Substitutions in a nanobody directed at a HicA family toxin

The nanobody covers a largely helical surface of a bacterial addiction module toxin of the HicA family, where nonpolar side chains lie among charged ones near the C-terminus. All structures and binding outcomes here are computed estimates, and none has been tested by experiment.

Target sequence: MGRKLRGISGQEAIEAFKKFGYSQRKGKGSHVNLVKPGSNRLTIPLHTELSVGLLANEIKKAGLTVEEFQELLGR

Starting nanobody: QVQLVESGGGSVQPGESLRLSCQASGRNSSFNSTAWYRQAPGKQRELVARIFSSGRTIYGDSAWGRFTISRDNTRNTVYLQMTSLNVEDTAVYYCNGLRRSRRDPLEAEDYWGRGTQVTVSS

Backbone model:
């Protein structure tokens, strides 16, 4: 888990979640909200590298496995 | 060298069904994930359906309950079965394939077909 989620930027994660059907909405400050009907709302900071724990939690909230998330990233 | 070719588009009346096909050809034409997107005139391209390597499927809001994505690995073909079509489904439908790059396994190769037109009573 940790190794597979290291080195991922906020923007890369947002693009992957959009390939899962999320839509981007304005968030506060340097954060982006992602929404998908019937799914949990996600909040992604626009960092150059996301915390592995934060990203793992957002993946779980979305109902994705890490393996599926990696497929959407192409990793 | 990998090509995606969509087919099955056409003109139909509201309430009718269509089945779209996306055939992958070329060397190493297996994809981690294949998806259907659509774009209506004046609108942004939107996800319709995606199938993961595991066979799990997901659907965009506009397709929920009416469309089914499926895969035939023996023919390298992914299908979109569309039922209960309405005029809002009029769009160009694009096949999209994602796979791991052979040169850089940390980079995706993102492939798009040319699109196939679906027109519902218009």
């Amino acid at each position: 888990m940790g190794r597979k989620l290291r080195g991922i930027s906020g923007q890369e994660a947002i693009e992957a979640f959009k390939k899962f059907g999320y839509s981007q909405r304005k968030g506060k400050g340097s954060h982006v909200n992602l929404v998908k009907p019937g799914s949990n709302r996600l909040t992604i900071p626009l960092h150059t590298e996301l915390s592995v724990g934060l990203l793992a939690n957002e993946i779980k909230k979305a109902g994705l496995t890490v393996e599926e998330f990696q497929e959407l990233l192409g990793r | 060298q990998v090509q995606l070719v969509e087919s099955g588009g056409g003109s139909v009346q509201p309430g009718e069904s269509l089945r779209l096909s996306c055939q992958a050809s070329g060397r190493n034409s297996s994809f981690n994930s294949t998806a259907w997107y659509r774009q209506a005139p004046g609108k942004q391209r939107e996800l319709v359906a995606r199938i993961f390597s595991s066979g799990r499927t997901i659907y965009g809001d506009s397709a929920w309950g009416r469309f089914t994505i499926s895969r035939d690995n023996t023919r390298n073909t992914v299908y979109l079965q569309m039922t209960s079509l309405n005029v809002e489904d009029t769009a160009v439908y694009y096949c999209n394939g994602l796979r791991r790059s052979r040169r850089d396994p940390l980079e995706a190769e993102d492939y798009w077909g040319r699109g196939t037109q679906v027109t519902v009573s218009s």

Residues are numbered sequentially along each chain, without an antibody numbering scheme. Substitutions are always in the nanobody. Each mutant is made from, and compared with, the baseline, meaning the best design so far.

1. The first mutant combines R56K and L106R. In CDR2, R56 lies against target F20 and E68, forms a salt bridge with E68 and hydrogen-bonds to the G63 backbone; L106 in CDR3 only grazes target R75. Predicted affinity is compromised. The model cannot place this mutant reliably. Lysine keeps the charge but may not reproduce arginine's reach and hydrogen bonding.

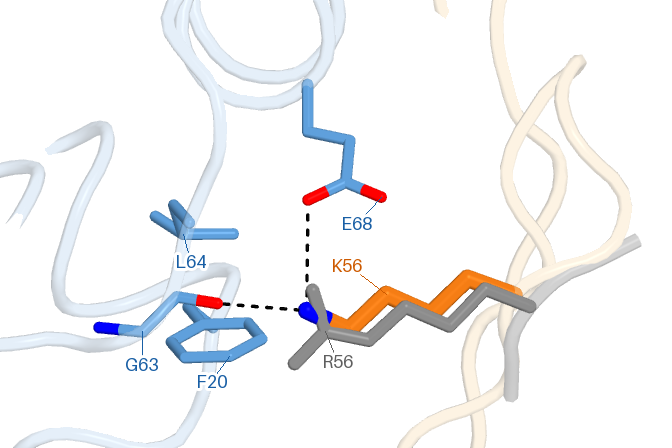
R56K beside target F20, G63 and E68, with the old side chain gray, the new one orange and target residues blue. These views use one predicted model apiece and draw its polar contacts as dashes; the text counts only contacts that most of the models share.

2. R56Y and L106D replace the same partners of target E68 and R75. The prediction flags a possible large loss of affinity. No dependable binding mode emerges, though tyrosine's inability to form a salt bridge with E68 is a plausible cause.

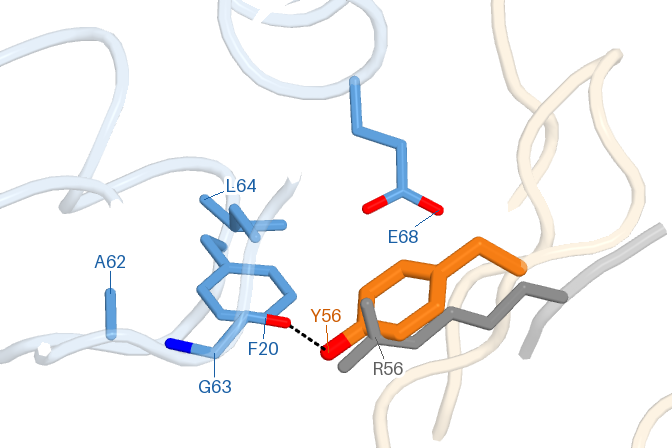
R56Y with target F20, G63 and E68.

3. R56H is paired with A108S, in a CDR3 residue resting on target G74. Next to the baseline, this variant is predicted to bind far worse. Its placement is uncertain. Histidine is short and mostly neutral, and these results together suggest a need for arginine, although position 56 never changes alone.

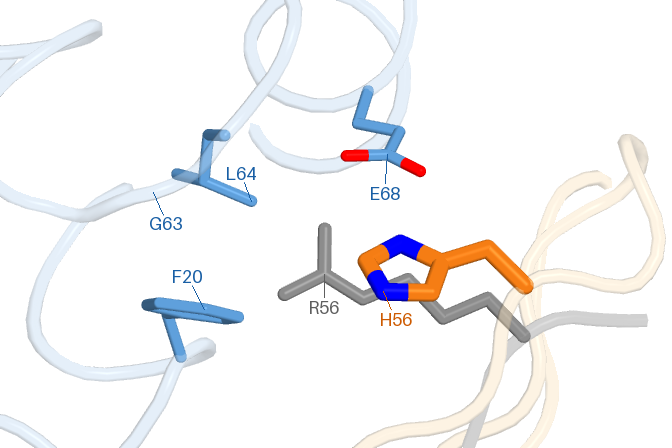
R56H with target F20, G63 and E68.

4. I58V shortens a CDR2 residue touching target F20, while R100W replaces a CDR3 residue that lies along target R75 and hydrogen-bonds to its backbone. Following these substitutions, the target is expected to be bound less well. V58 still meets F20, and W100 keeps the R75 interactions and adds G74. The contacts do not explain the decline.

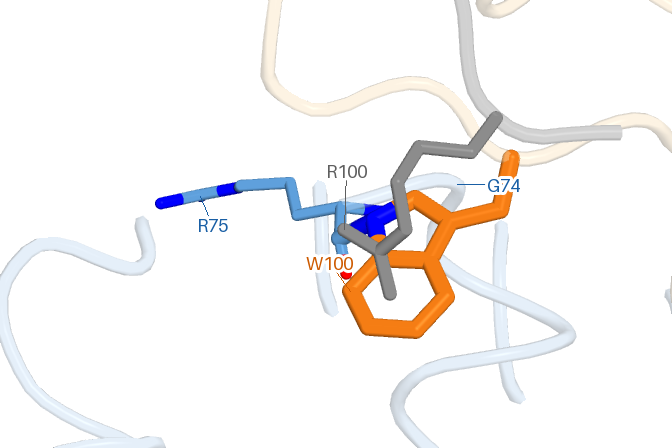
R100W with target G74 and R75.

5. N32L and S53A both concern target E71, which N32 in CDR1 touches and S53 in CDR2 hydrogen-bonds through both backbone and side chain. Modelled affinity falls. L32 touches E71 and G74, while A53 retains only the backbone bond. Losing the hydroxyl that partners the glutamate may be the cost.

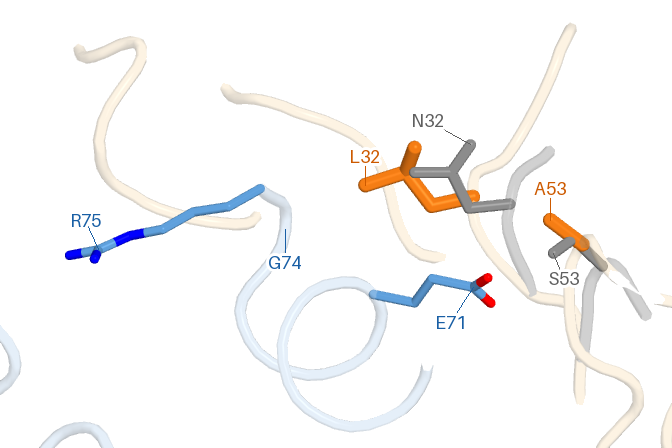
N32L and S53A with target E71, G74 and R75.

6. S33G alters a residue that brushes target E71, and F52Y a CDR2 ring seated against target F20, E68, E71 and L72. The model signals a possible large drop in affinity. It finds no convincing arrangement. The added hydroxyl may suit this partly nonpolar site poorly, or glycine may loosen CDR1.

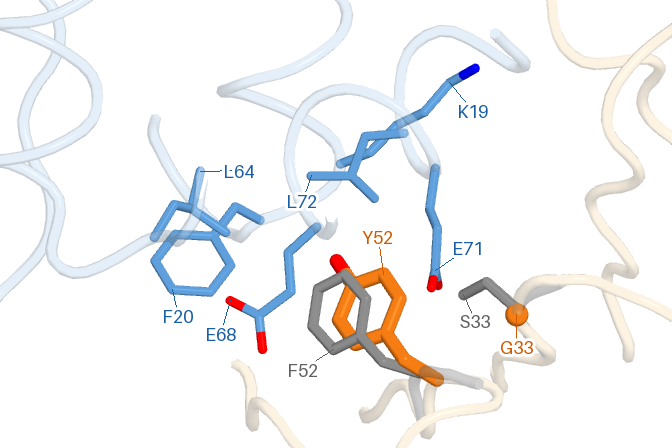
F52Y and S33G, laid onto the earlier design's pose, with target F20, E68, E71 and L72.

7. F52T and S53R change that same ring and the serine bonded to target E71. Relative to the baseline, computed binding is much weaker. The complex is poorly defined. Threonine may be too small and polar beside target F20 and L72, and arginine too bulky for the serine's place despite its complementary charge.

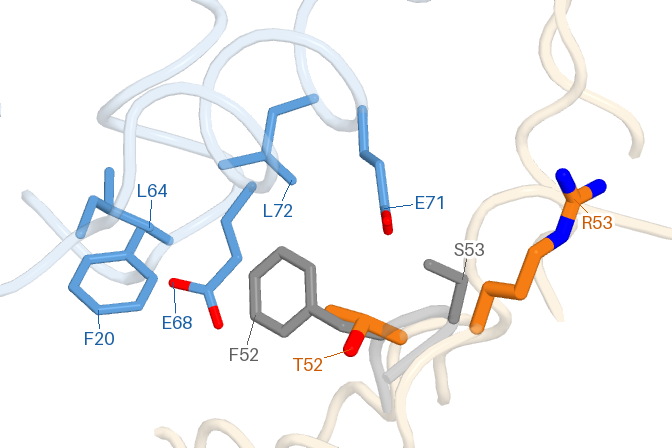
F52T and S53R, laid onto the earlier design's pose, with target F20, E71 and L72.

8. R50K and S54Q both lie in CDR2, where R50 hydrogen-bonds to the backbone of target K19 and touches L72, and S54 skims target E68. With these changes, the target is predicted to be held less tightly. No reliable structure results. Lysine may miss the backbone bond, or glutamine may crowd E68.

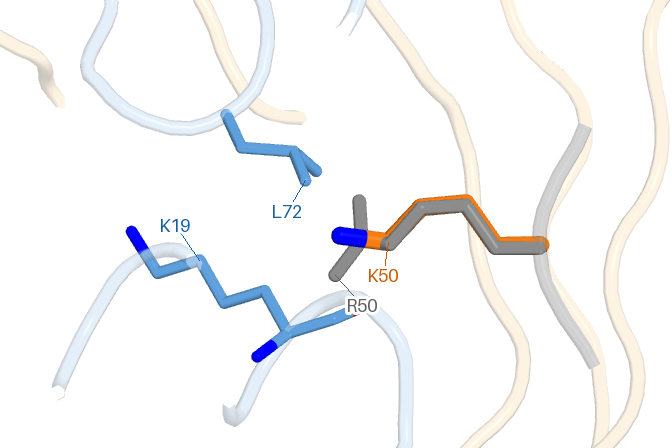
R50K, laid onto the earlier design's pose, with target K19 and L72.

9. L98V and L106I exchange CDR3 leucines, the first resting on target L72 and the second grazing R75. Predicted affinity is reduced. V98 makes only faint contact with target K19, E71, L72 and G74, and I106 has no steady partner. Nanobody D110 gains a salt bridge with K19, but A108 leaves G74, suggesting an unhelpful shift of the loop.

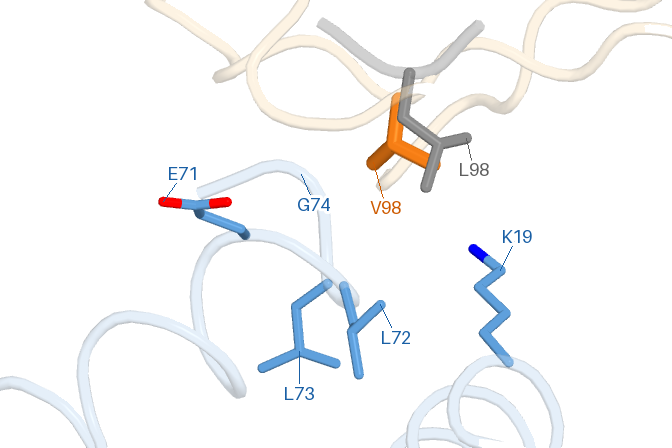
L98V with target K19, E71, L72 and G74.

10. S53D replaces the serine bonded to target E71, and A108G the alanine on target G74. The calculation flags a possible steep loss of affinity. The pose is unresolved, but aspartate would probably repel E71, and glycine lacks the methyl group that could cover G74.

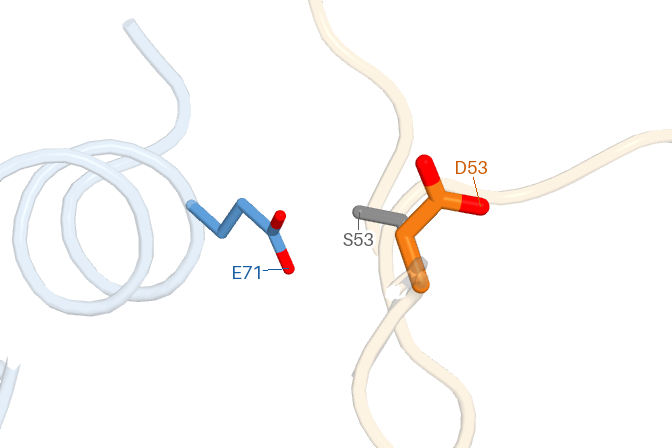
S53D with target E71.

11. N32I and L98E alter residues touching target E71 and L72, respectively. Beside the baseline, this variant is expected to bind far more weakly. Without a trustworthy complex, the cause cannot be assigned to either the branched residue in CDR1 or the new charge in CDR3.

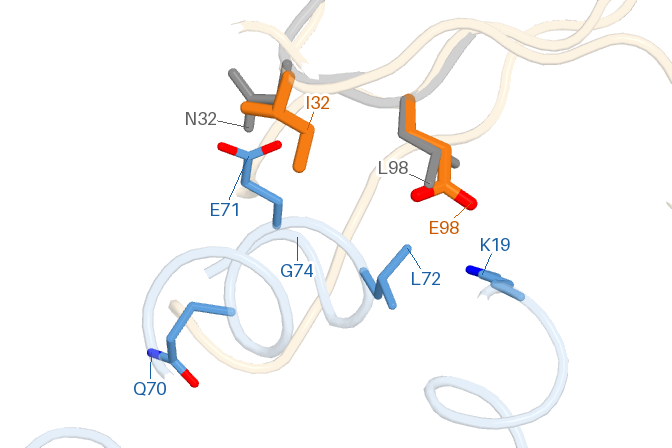
L98E and N32I, laid onto the earlier design's pose, with target K19, E71 and L72.

12. L98V and R100W now appear together, replacing the CDR3 partners of target L72 and R75. After these substitutions, the target is predicted to be bound much less well. The nanobody has no settled position. Each substitution previously belonged to a weaker mutant, and their effects on the loop may compound.

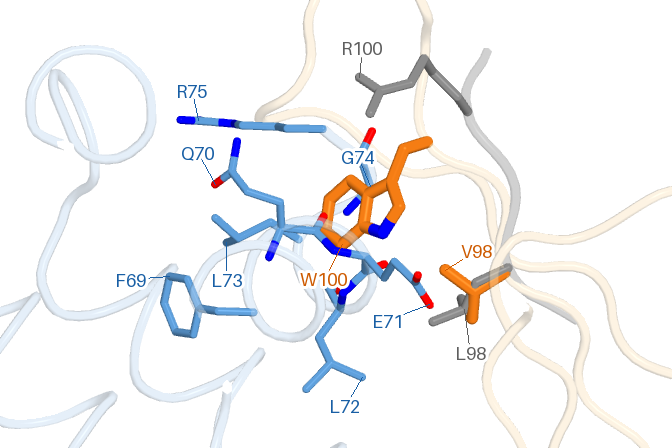
R100W and L98V, laid onto the earlier design's pose, with target L72, G74 and R75.

13. F52I and L98M replace nonpolar residues that both touch target L72, with F52 also meeting F20, E68 and E71. Computed affinity is severely compromised. No credible pose is obtained. Both replacements remain hydrophobic, so shape may matter: isoleucine, like threonine, branches close to the backbone.

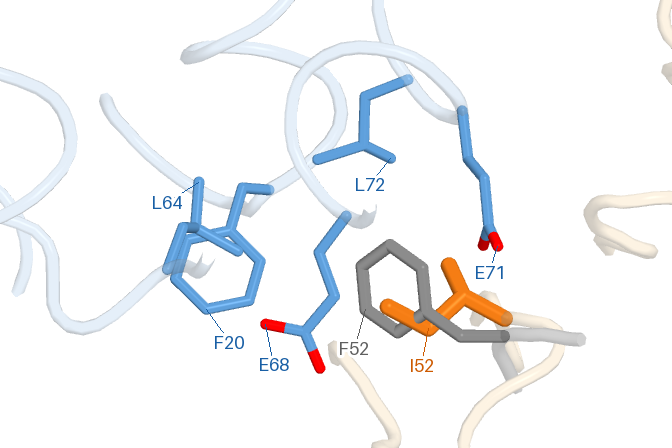
F52I with target F20, E68, E71 and L72.

14. F52L changes the ring on target F20, E68, E71 and L72, while L106G removes a side chain grazing target R75. The prediction flags a possible gain in affinity. L52 rests on E68 and E71, and G106 stays marginally near R75. Nanobody R50 trades contact with L72 for K19, and R56 no longer lies against E68. These contacts do not account for the gain; leucine's branching farther from the backbone may fit better, or glycine may relax CDR3. Both substitutions enter the baseline.

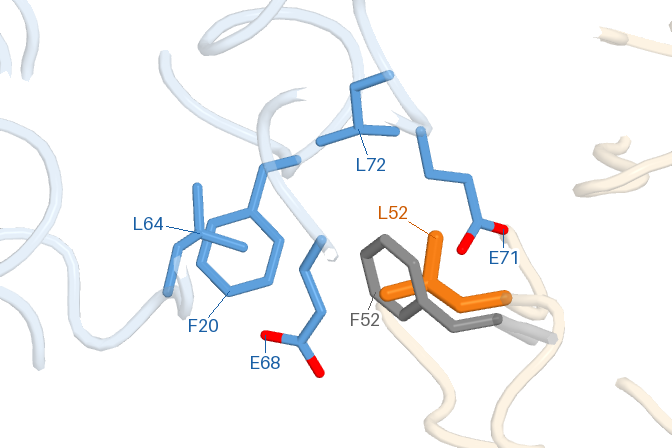
F52L with target F20, E68, E71 and L72.

15. F31M is combined with L98E. In the new baseline, F31 in CDR1 has no steady target contact, and L98 only brushes target K19, E71 and L72. Against that baseline, the variant is predicted to bind far worse. M31 also lacks a steady contact, while E98 lies against K19 and forms a salt bridge with it. This apparently favorable pairing leaves the loss unexplained, though F31 might support the shape of CDR1.

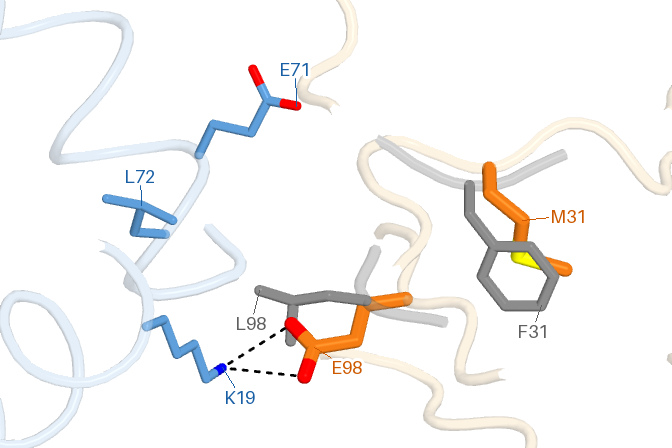
L98E and F31M with target K19, E71 and L72.

16. I58G removes the side chain on target F20, and L98E again replaces the leucine brushing target K19, E71 and L72. Following these substitutions, the target is expected to be bound far better. G58 scarcely reaches F20, and E98 forms a salt bridge with K19. Nanobody framework residue L47 now meets K19, while S54 touches and hydrogen-bonds to target E68. Removing bulk may let CDR2 settle differently. The salt bridge alone is evidently insufficient, since it also forms in mutant 15. Both substitutions are kept.

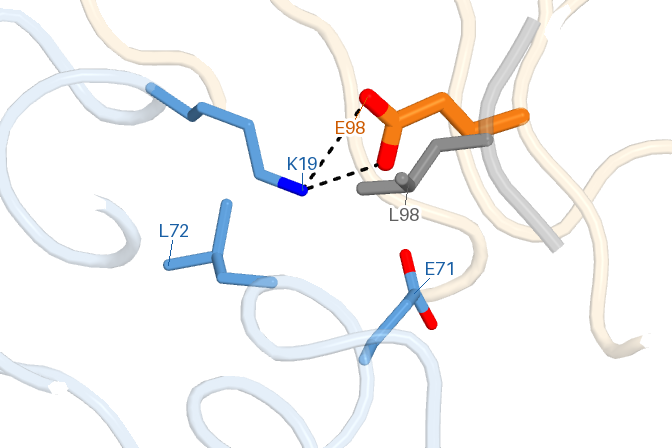
L98E with target K19, E71 and L72.

The best design overall is mutant 16, carrying F52L, I58G, L98E and L106G. It is predicted to bind far better than the starting nanobody, and its interface is modelled with confidence.

Final nanobody: QVQLVESGGGSVQPGESLRLSCQASGRNSSFNSTAWYRQAPGKQRELVARILSSGRTGYGDSAWGRFTISRDNTRNTVYLQMTSLNVEDTAVYYCNGERRSRRDPGEAEDYWGRGTQVTVSS

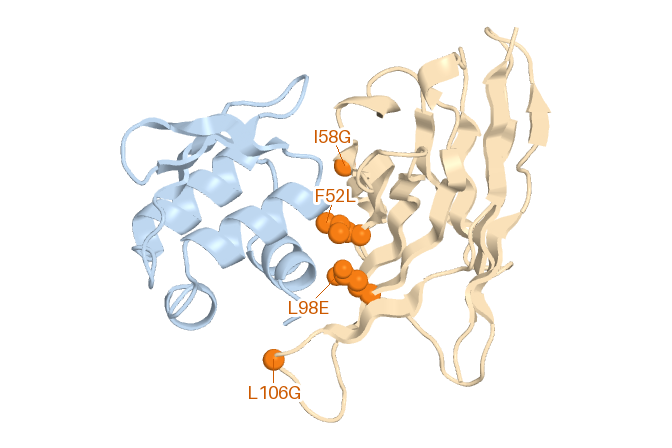
The final complex, with the target pale blue, the nanobody pale orange and side chains that differ from the start as orange spheres.

On this target, the predictions favor an interface centered on CDR2. Position 52 suits leucine, which in the final model meets target F20, E68, E71 and L72. Small hydroxyl residues, S53 and S54, hydrogen-bond to target E71 and E68, while R56 pairs with E68 and the G63 backbone. Target K19 is engaged by nanobody R50, L47 and E98, although glutamate at 98 is favored only in the mutant that also has glycine at 58. At the margins, nanobody N32 touches target E71, R100 bonds to the R75 backbone and A108 covers G74. In the framework, D61 reaches target S23 and R25, and W64 rests on P37 and G38.

The predictions argue against replacing the arginines at 50, 56 and 100, giving up serine at 53, altering CDR1 positions 31 to 33, or placing tyrosine, threonine or isoleucine at 52. Because every mutant carries paired substitutions, these preferences are inferences from combinations, and are best supported where several mutants agree.